Substitutions at an antibody interface with a DUF3572 domain-containing protein

The target, a DUF3572 domain-containing protein or one domain of it: MKHKPGSVRSGKGARIDRDGAEALAVSALGFLAAEPERLDRFMALTGLAPDTLRLAAGEPGFLVAVLDHVVSDESLLLTFSANAGRPPEEALMARDLLAGPNAMGLREG

The starting antibody Fv: VH: QVQLVQSGAEVKKPGASVKVSCKAFGYNFTYYSMHWVRQAPGQGLEWVGWINRYGGETRYAQKFQGRVTMTRDTSISTAYMELSRLRSDDTAVYYCARSAILGHGLIGSWGQGTMVTVSS VL: DIQMTQSPSSVSASVGDRVTIACQASQYISLYLNWYQQRPGKAPQLLIYAADILESGVPSRFSGSGSGTDFTLTINSLQPEDFATYYCQQGYSFPWTFGGGTKLEIK

Backbone model:
Amino acid sequence: MKHKPGSVRSGKGARIDRDGAEALAVSALGFLAAEPERLDRFMALTGLAPDTLRLAAGEPGFLVAVLDHVVSDESLLLTFSANAGRPPEEALMARDLLAGPNAMGLREG
Amino acid sequence: QVQLVQSGAEVKKPGASVKVSCKAFGYNFTYYSMHWVRQAPGQGLEWVGWINRYGGETRYAQKFQGRVTMTRDTSISTAYMELSRLRSDDTAVYYCARSAILGHGLIGSWGQGTMVTVSS
Amino acid sequence: DIQMTQSPSSVSASVGDRVTIACQASQYISLYLNWYQQRPGKAPQLLIYAADILESGVPSRFSGSGSGTDFTLTINSLQPEDFATYYCQQGYSFPWTFGGGTKLEIK
Repeated sequence: MKHKPGSVRSGKGARIDRDGAEALAVSALGFLAAEPERLDRFMALTGLAPDTLRLAAGEPGFLVAVLDHVVSDESLLLTFSANAGRPPEEALMARDLLAGPNAMGLREG
Repeated sequence: QVQLVQSGAEVKKPGASVKVSCKAFGYNFTYYSMHWVRQAPGQGLEWVGWINRYGGETRYAQKFQGRVTMTRDTSISTAYMELSRLRSDDTAVYYCARSAILGHGLIGSWGQGTMVTVSS
Repeated sequence: DIQMTQSPSSVSASVGDRVTIACQASQYISLYLNWYQQRPGKAPQLLIYAADILESGVPSRFSGSGSGTDFTLTINSLQPEDFATYYCQQGYSFPWTFGGGTKLEIK
């Protein structure tokens, strides 16, 4: 499977809406949590702790961080996408959609 | 560039209170939690507590429970730590430090420190 | 509370030497271990997180290793700017705790 720069970032965001992108992010979190080593690595790299995960999960930007973690590691992205039965570019599109100007919901200003 | 600028040195008598400020520059203040860590002269680092980036939840190390209050004013990108009923062993440099965007246990950028001296 | 024990408490070394600093947690903390560098008179700076990931801008002569309870910071080919105090810190559970520090002095 090959990424094309345009196919990942072209108007394909319109093929996945915000609700779908959030659902994919939740699925990605479940994928990470199914393997303790994957979850621990995600948490340690983002500064999360087991004691604060529930708190963080209710905060703006959490789902963006989940997708960003998965898409930044090619092996992880391919494994997640295969398990989900979806093309890898869908996770990239979801990350970009949720990370847009209003993605976090609490922007400075 | 991320920068945390703390208020100036304080000299206090035992029993008084001190409020240290920490003004943030170069990032979206509401995306990051704030830690407070102190260092007594010649000693190591001691975590005092933390205020969360969302909702303002706080957690304090047990030895400071009941004496410390951490707050923030997001309109001026400033965090505060107030320590009451001061005693001589509270003499230390107090640092504010920004966490990672999600992180509550990872401490990133640090302020320059505020020396608080408690003496009679 | 998770106790973090560093050893040695101080070490003398020369420019160009290789130095290893140990950090041990009193209980399992997986890879939730961070290292900080504090130069004299300065605030600490994040050096390594998640046990072995270098913070942006940190020279490759620094490396971290370990998992579980036993962790190591290694500095290859010491430079003059590396003479500082090094602290480990666990990010596994409240309260966040630091090791006692390792002071690296010029020989």

Numbering is sequential along each chain. H: and L: mark the antibody's heavy and light chains, and unprefixed residues belong to the target. All structures and binding changes here are computed predictions, not laboratory measurements.

The site spans a target helix carrying Asp40, Arg41, Ala44 and Leu45, the loop from Gly47 to Thr52, and a patch around Glu59 and Phe62. The light chain covers the helix, CDR-H3 pairs with the backbone at Thr46 and Gly47, and CDR-H2 meets Glu59. CDR-H1 reaches the target's tail near Met104. Each round modifies the best design so far.

Q: What does H:R53K do in CDR-H2?

A: Computed binding goes down sharply. H:Arg53 forms a salt bridge with Glu59 and a hydrogen bond to the Pro60 backbone, whereas the lysine variant cannot be placed reliably. Lysine keeps the charge, so arginine's reach and multiple hydrogen bond donors probably matter.

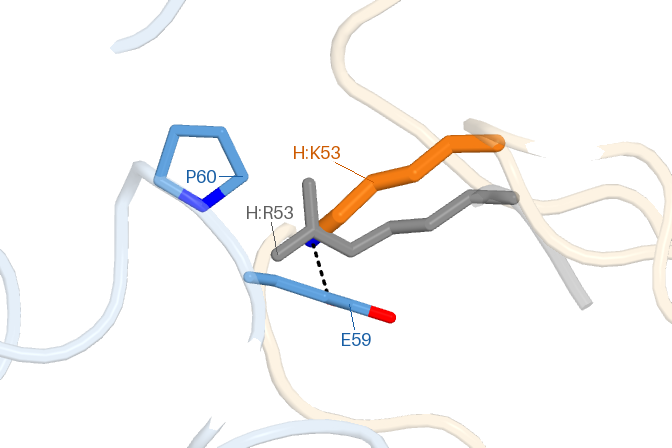
H:R53K beside Glu59 and Pro60, with the old side chain gray, the new one orange and target residues blue. Only one of the repeated predictions is pictured each time, with dashes for its possible hydrogen bonds; only those that persist from model to model count as bonds in the text.

Q: How does L:S30Y fare in CDR-L1?

A: The calculation strongly disfavors it. L:Ser30 hydrogen bonds to Asp40, and with tyrosine no dependable complex emerges. The ring may carry its hydroxyl too far out.

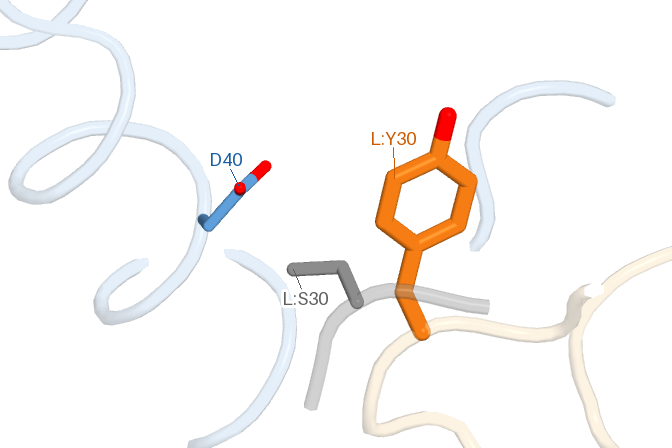
L:S30Y beside Asp40.

Q: What follows from H:L106T in CDR-H3?

A: Computed binding falls steeply. H:Leu106 rests against Gly47, and the variant's placement is uncertain. Shorter, more polar threonine probably covers this stretch of backbone poorly.

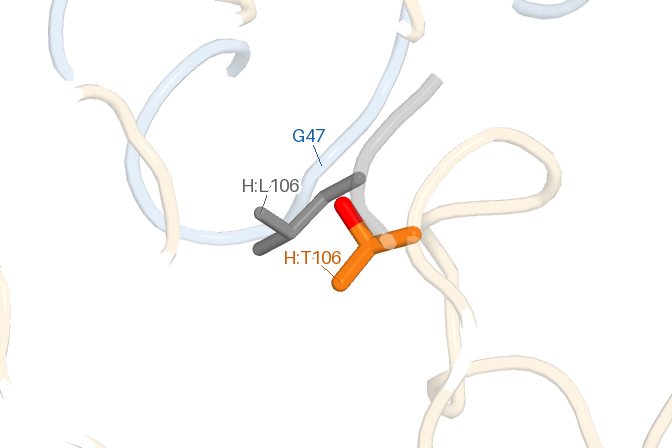
H:L106T beside Gly47.

Q: And L:S30R?

A: It is heavily disfavored by the calculation, with no trustworthy pose. Although arginine complements the charge of Asp40, both large replacements for serine fare badly, suggesting that this position needs a small side chain.

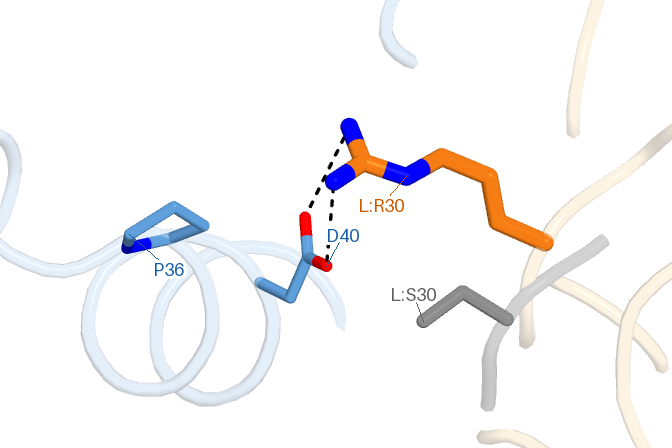
L:S30R with Pro36 and Asp40.

Q: What happens with L:I53T in CDR-L2?

A: Computed binding goes up, and the substitution is kept. Threonine lies against Leu45 as isoleucine does, while L:Ala50 gains contact with Leu45 and H:Tyr31 with Gly105. A smaller, polar side chain may let the loop settle better against the helix.

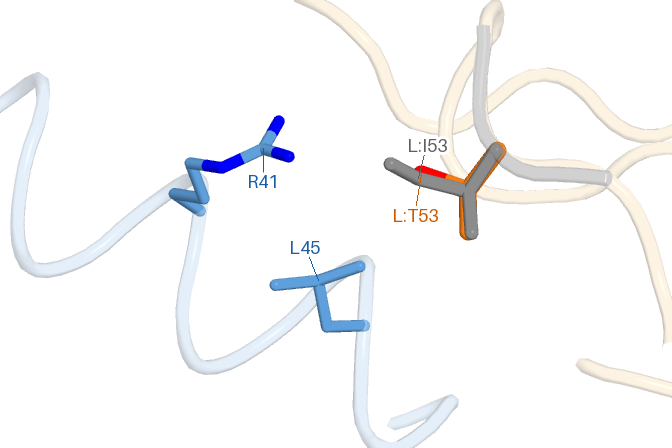
L:I53T with Arg41 and Leu45.

Q: What does H:L102P do in CDR-H3?

A: Computed binding drops a long way. H:Leu102 nestles among the target's hydrophobic Leu48, Phe62, Ala65 and Leu106. The variant has no reliable placement; proline probably fills this patch poorly and may distort the loop.

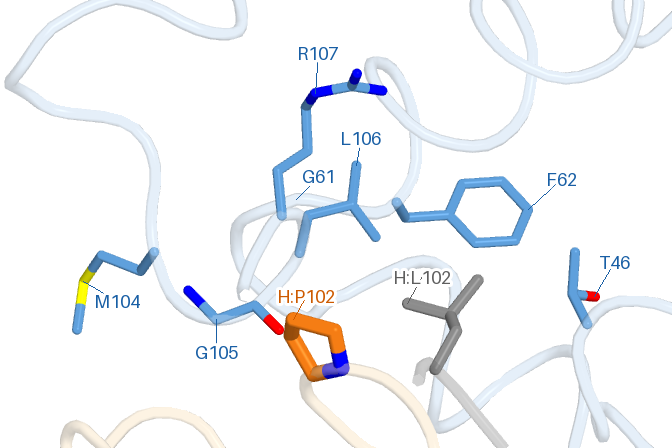
H:L102P laid onto the earlier design's pose, near the target's Thr46, Phe62 and Leu106.

Q: How do H:N28Y, H:E57L and H:G103Y, one in each heavy CDR, fare together?

A: The calculation strongly disfavors the set. Beforehand, H:Asn28 has no stable contact, H:Glu57 leans on Leu55, and H:Gly103 grazes Thr46, Gly47 and Leu48. Tyrosine could crowd that stretch, but the new pose is uncertain and no single substitution can be blamed.

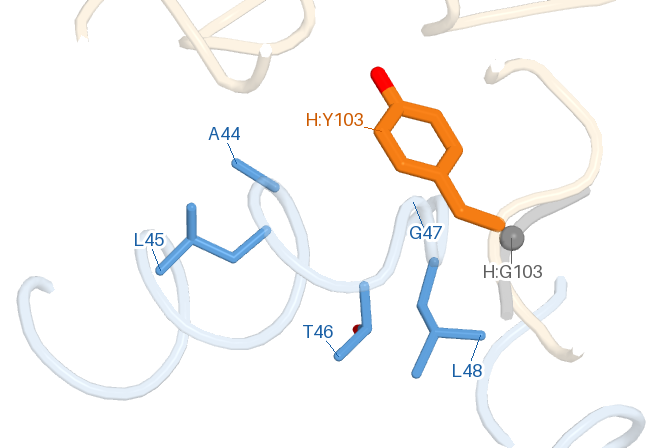
H:G103Y beside Ala44 through Leu48.

Q: What about H:Y32F, H:H104Y and L:Y32K?

A: Computed binding goes far down, leaving no credible pose. H:Tyr32 only brushes the tail, but H:His104 hydrogen bonds to Gly47 and Thr52, and L:Tyr32 bonds to Asp40 while covering Met43, Ala44 and Pro50. The latter two positions seem likelier causes, though neither is tested alone.

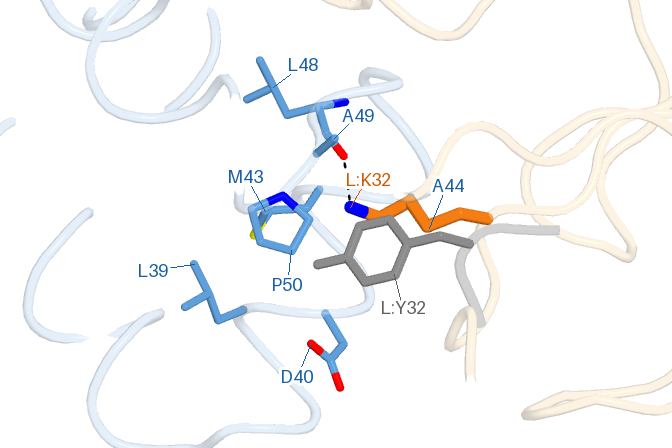
L:Y32K with Asp40, Met43, Ala44 and Pro50.

Q: What does H:G103S do by itself?

A: It is strongly disfavored by the calculation. Serine skims Thr46 and Gly47 much as glycine does. Elsewhere, hydrogen bonds to Gly105 and Arg41 appear, while L:Trp96 loses Thr52 and H:Tyr31 loses Gly105. These exchanges hardly explain the drop; the loop may need a backbone shape that glycine adopts most easily.

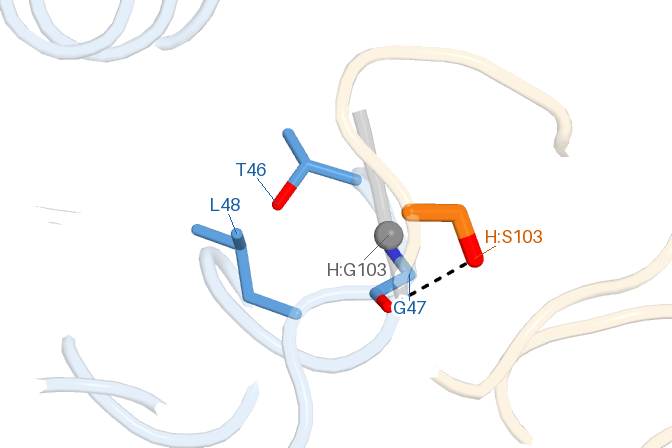
H:G103S with Thr46, Gly47 and Leu48.

Q: How does H:Y32H fare in CDR-H1?

A: Computed binding stays about level, and the substitution is not kept. Tyrosine makes only glancing contact with Gly105 and Glu108, and histidine holds none steadily, so there is apparently little to lose.

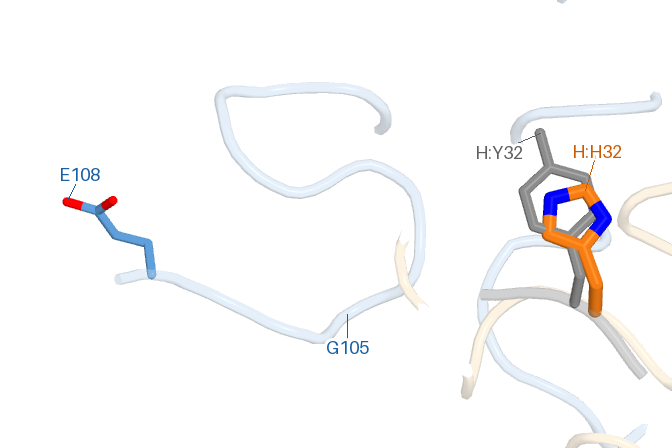
H:Y32H with Gly105 and Glu108.

Q: What comes of L:D52L in CDR-L2?

A: Computed binding goes down steeply. L:Asp52 forms a salt bridge with Arg41, while leucine finds no lasting partner. Losing the charge pair is the likely cost.

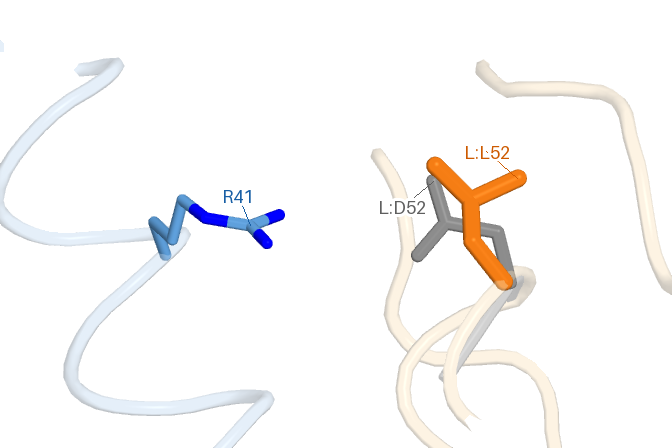
L:D52L beside Arg41.

Q: What happens when H:Y31N and H:Y32H join H:A100L in CDR-H3?

A: The calculation favors the trio, and all three carry forward. H:Asn31 gives up tyrosine's contacts with Met104 and Gly105, and H:His32 lightly touches Arg107 and Glu108. H:Leu100 reaches Arg107, where alanine has no regular contact, and L:Glu55 gains a salt bridge to that arginine. A rearranged hold on the tail may explain the gain, which belongs to the set.

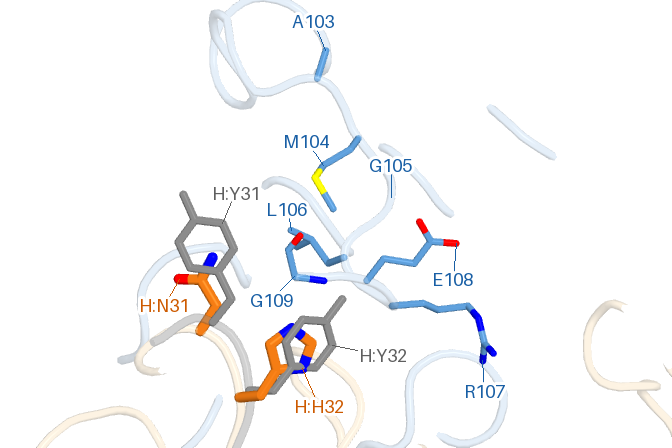
H:Y31N and H:Y32H beside the target's Ala103 through Gly109.

Q: What does H:G105N do in CDR-H3?

A: Computed binding rises, making this the best design so far. Asparagine preserves glycine's backbone hydrogen bond with Gly47, fits against Gly47 and Leu48, and adds a hydrogen bond to the Leu48 backbone. A small amide plausibly suits a loop with exposed backbone groups. Contacts also form from H:His104 to Leu48, H:Glu57 to Leu55 and L:Leu31 to Asp40.

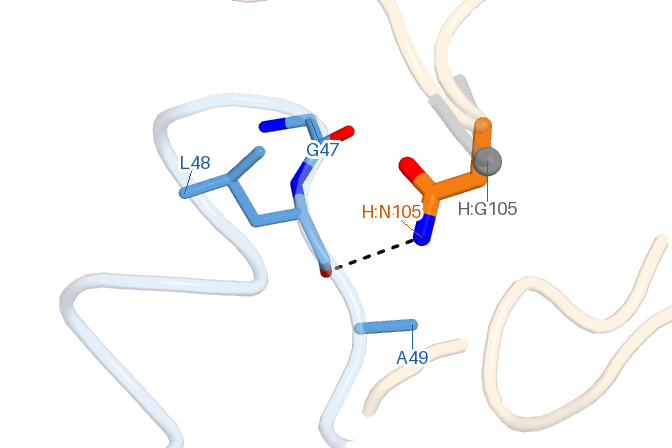
H:G105N with Gly47, Leu48 and Ala49.

Q: How do H:Y54G, H:H104F and L:L31I fare together?

A: The calculation shows no clear preference, so none is kept. Glycine drops tyrosine's contacts with Glu59 and Pro60, and isoleucine matches leucine's. H:Phe104 loses histidine's hydrogen bonds to Thr52 and Glu59 and its contact with Leu55. It retains the Gly47 backbone bond and packing with Leu48, Thr52 and Ala56, which may matter more.

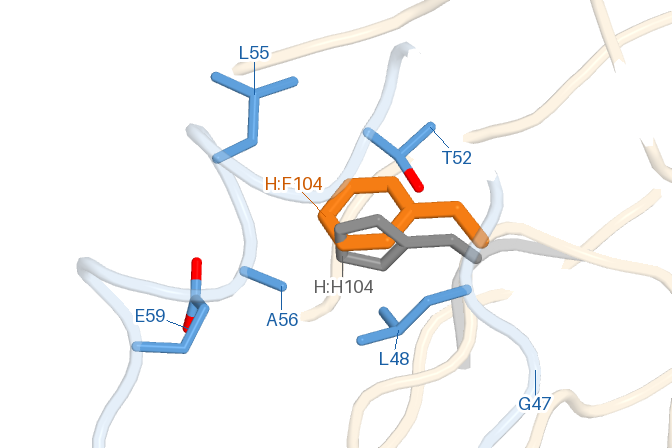
H:H104F with Gly47, Leu48, Thr52, Leu55, Ala56 and Glu59.

Q: And L:L31I alone, in CDR-L1?

A: Computed binding is essentially unchanged, and leucine stays. Both isomers lie against Asp40, Arg41 and Ala44, suggesting that either shape fits. New hydrogen bonds elsewhere, to Arg107 and Glu108, bring no evident benefit.

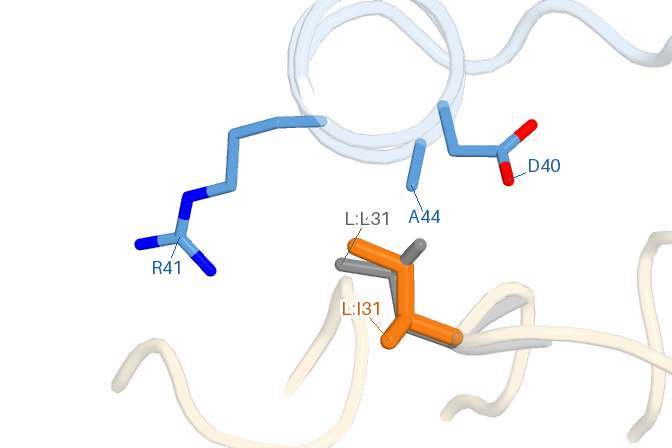
L:L31I with Asp40, Arg41 and Ala44.

Q: What follows from H:H32Y with the CDR-L3 substitutions L:Y92K and L:W96L?

A: Computed binding goes down. H:Tyr32 bonds to the Glu108 backbone, where histidine simply rests against that residue. However, L:Lys92 only grazes Pro50, which tyrosine covers, and L:Leu96 loses tryptophan's contacts with Ala49 and Thr52. CDR-H2 also loses hydrogen bonds to Glu59 and Pro60. Together these losses probably outweigh the gains at the tail.

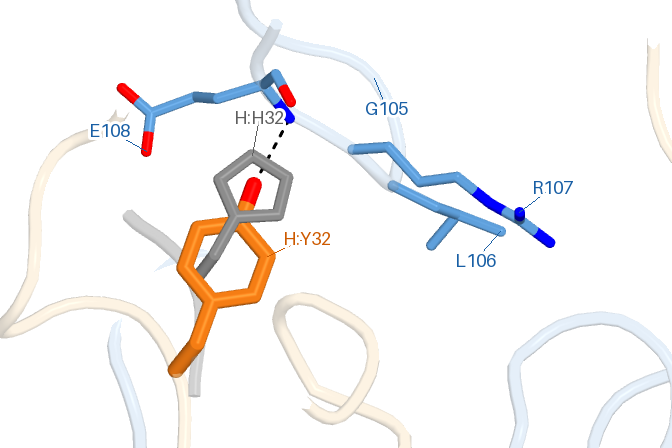
H:H32Y beside the target's Gly105 through Glu108.

Q: What about L:Y32H, L:D52Y and L:F94L, one in each light CDR?

A: The combination is strongly disfavored by the calculation. L:His32 bonds to the Leu48 backbone but loses tyrosine's hold on Asp40, Ala49 and Pro50. L:Tyr52 reduces the Arg41 salt bridge to a hydrogen bond, and L:Leu94 keeps its backbone bond to Asp51 but loses Thr52. The missing charge echoes L:D52L, though any of the three could contribute.

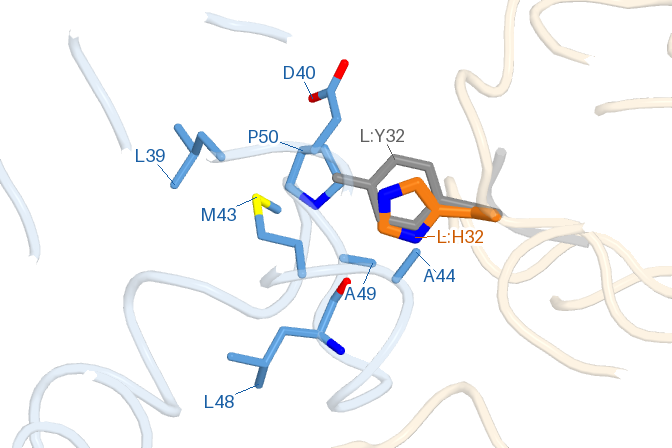
L:Y32H with Asp40, Met43, Ala44, Leu48 and Pro50.

Q: What does H:Y54G do alone in CDR-H2?

A: Computed binding holds roughly steady, and tyrosine stays. Its contacts with Glu59 and Pro60 vanish, as does that of H:Glu57 with Leu55, while others form at Glu108 and Gly109. The ring may contribute little, or the tail contacts may compensate.

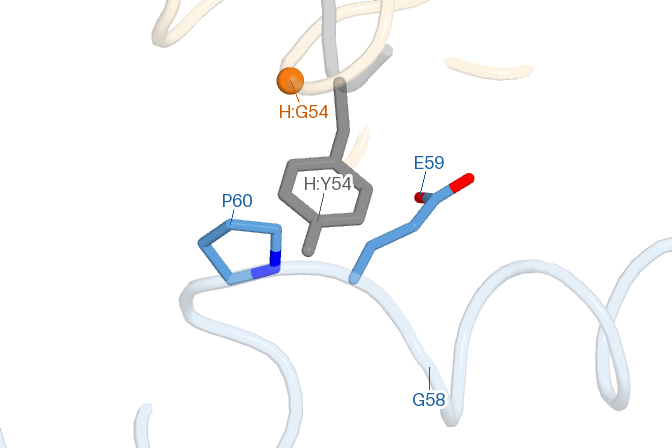
H:Y54G with Gly58, Glu59 and Pro60.

The best design overall carries L:I53T, H:Y31N, H:Y32H, H:A100L and H:G105N, and its computed binding is far above that of the start. Its sequence is: VH: QVQLVQSGAEVKKPGASVKVSCKAFGYNFTNHSMHWVRQAPGQGLEWVGWINRYGGETRYAQKFQGRVTMTRDTSISTAYMELSRLRSDDTAVYYCARSLILGHNLIGSWGQGTMVTVSS VL: DIQMTQSPSSVSASVGDRVTIACQASQYISLYLNWYQQRPGKAPQLLIYAADTLESGVPSRFSGSGSGTDFTLTINSLQPEDFATYYCQQGYSFPWTFGGGTKLEIK

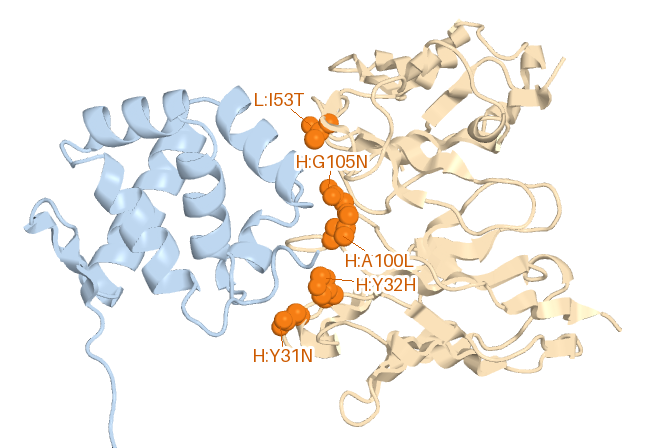
The final complex, with the target pale blue, the binder pale orange and side chains that differ from the start as orange spheres.

Against this target, the predictions favor a CDR-H3 that pairs with the backbone from Thr46 to Leu48. That means hydrophobic H:Leu102 against Phe62 and its neighbors, glycine at H:103, a ring such as H:His104, the amide of H:Asn105, and H:Leu106 over Gly47. On either side, they favor complementary charges, with H:Arg53 facing Glu59 and L:Asp52 facing Arg41.

Along the helix, the preferred partners are small L:Ser30 and aromatic L:Tyr32 for Asp40, and compact L:Thr53 for Leu45. Aromatic CDR-L3 residues over Ala49 to Thr52 also appear useful, although the evidence for them and for L:Tyr32 comes from combined substitutions. H:32, H:54 and L:31 tolerate the single replacements tried. The predictions argue against bulk at L:30, proline at H:102, even a small side chain at H:103, threonine at H:106, and disturbing either flanking salt bridge, even by exchanging arginine for lysine.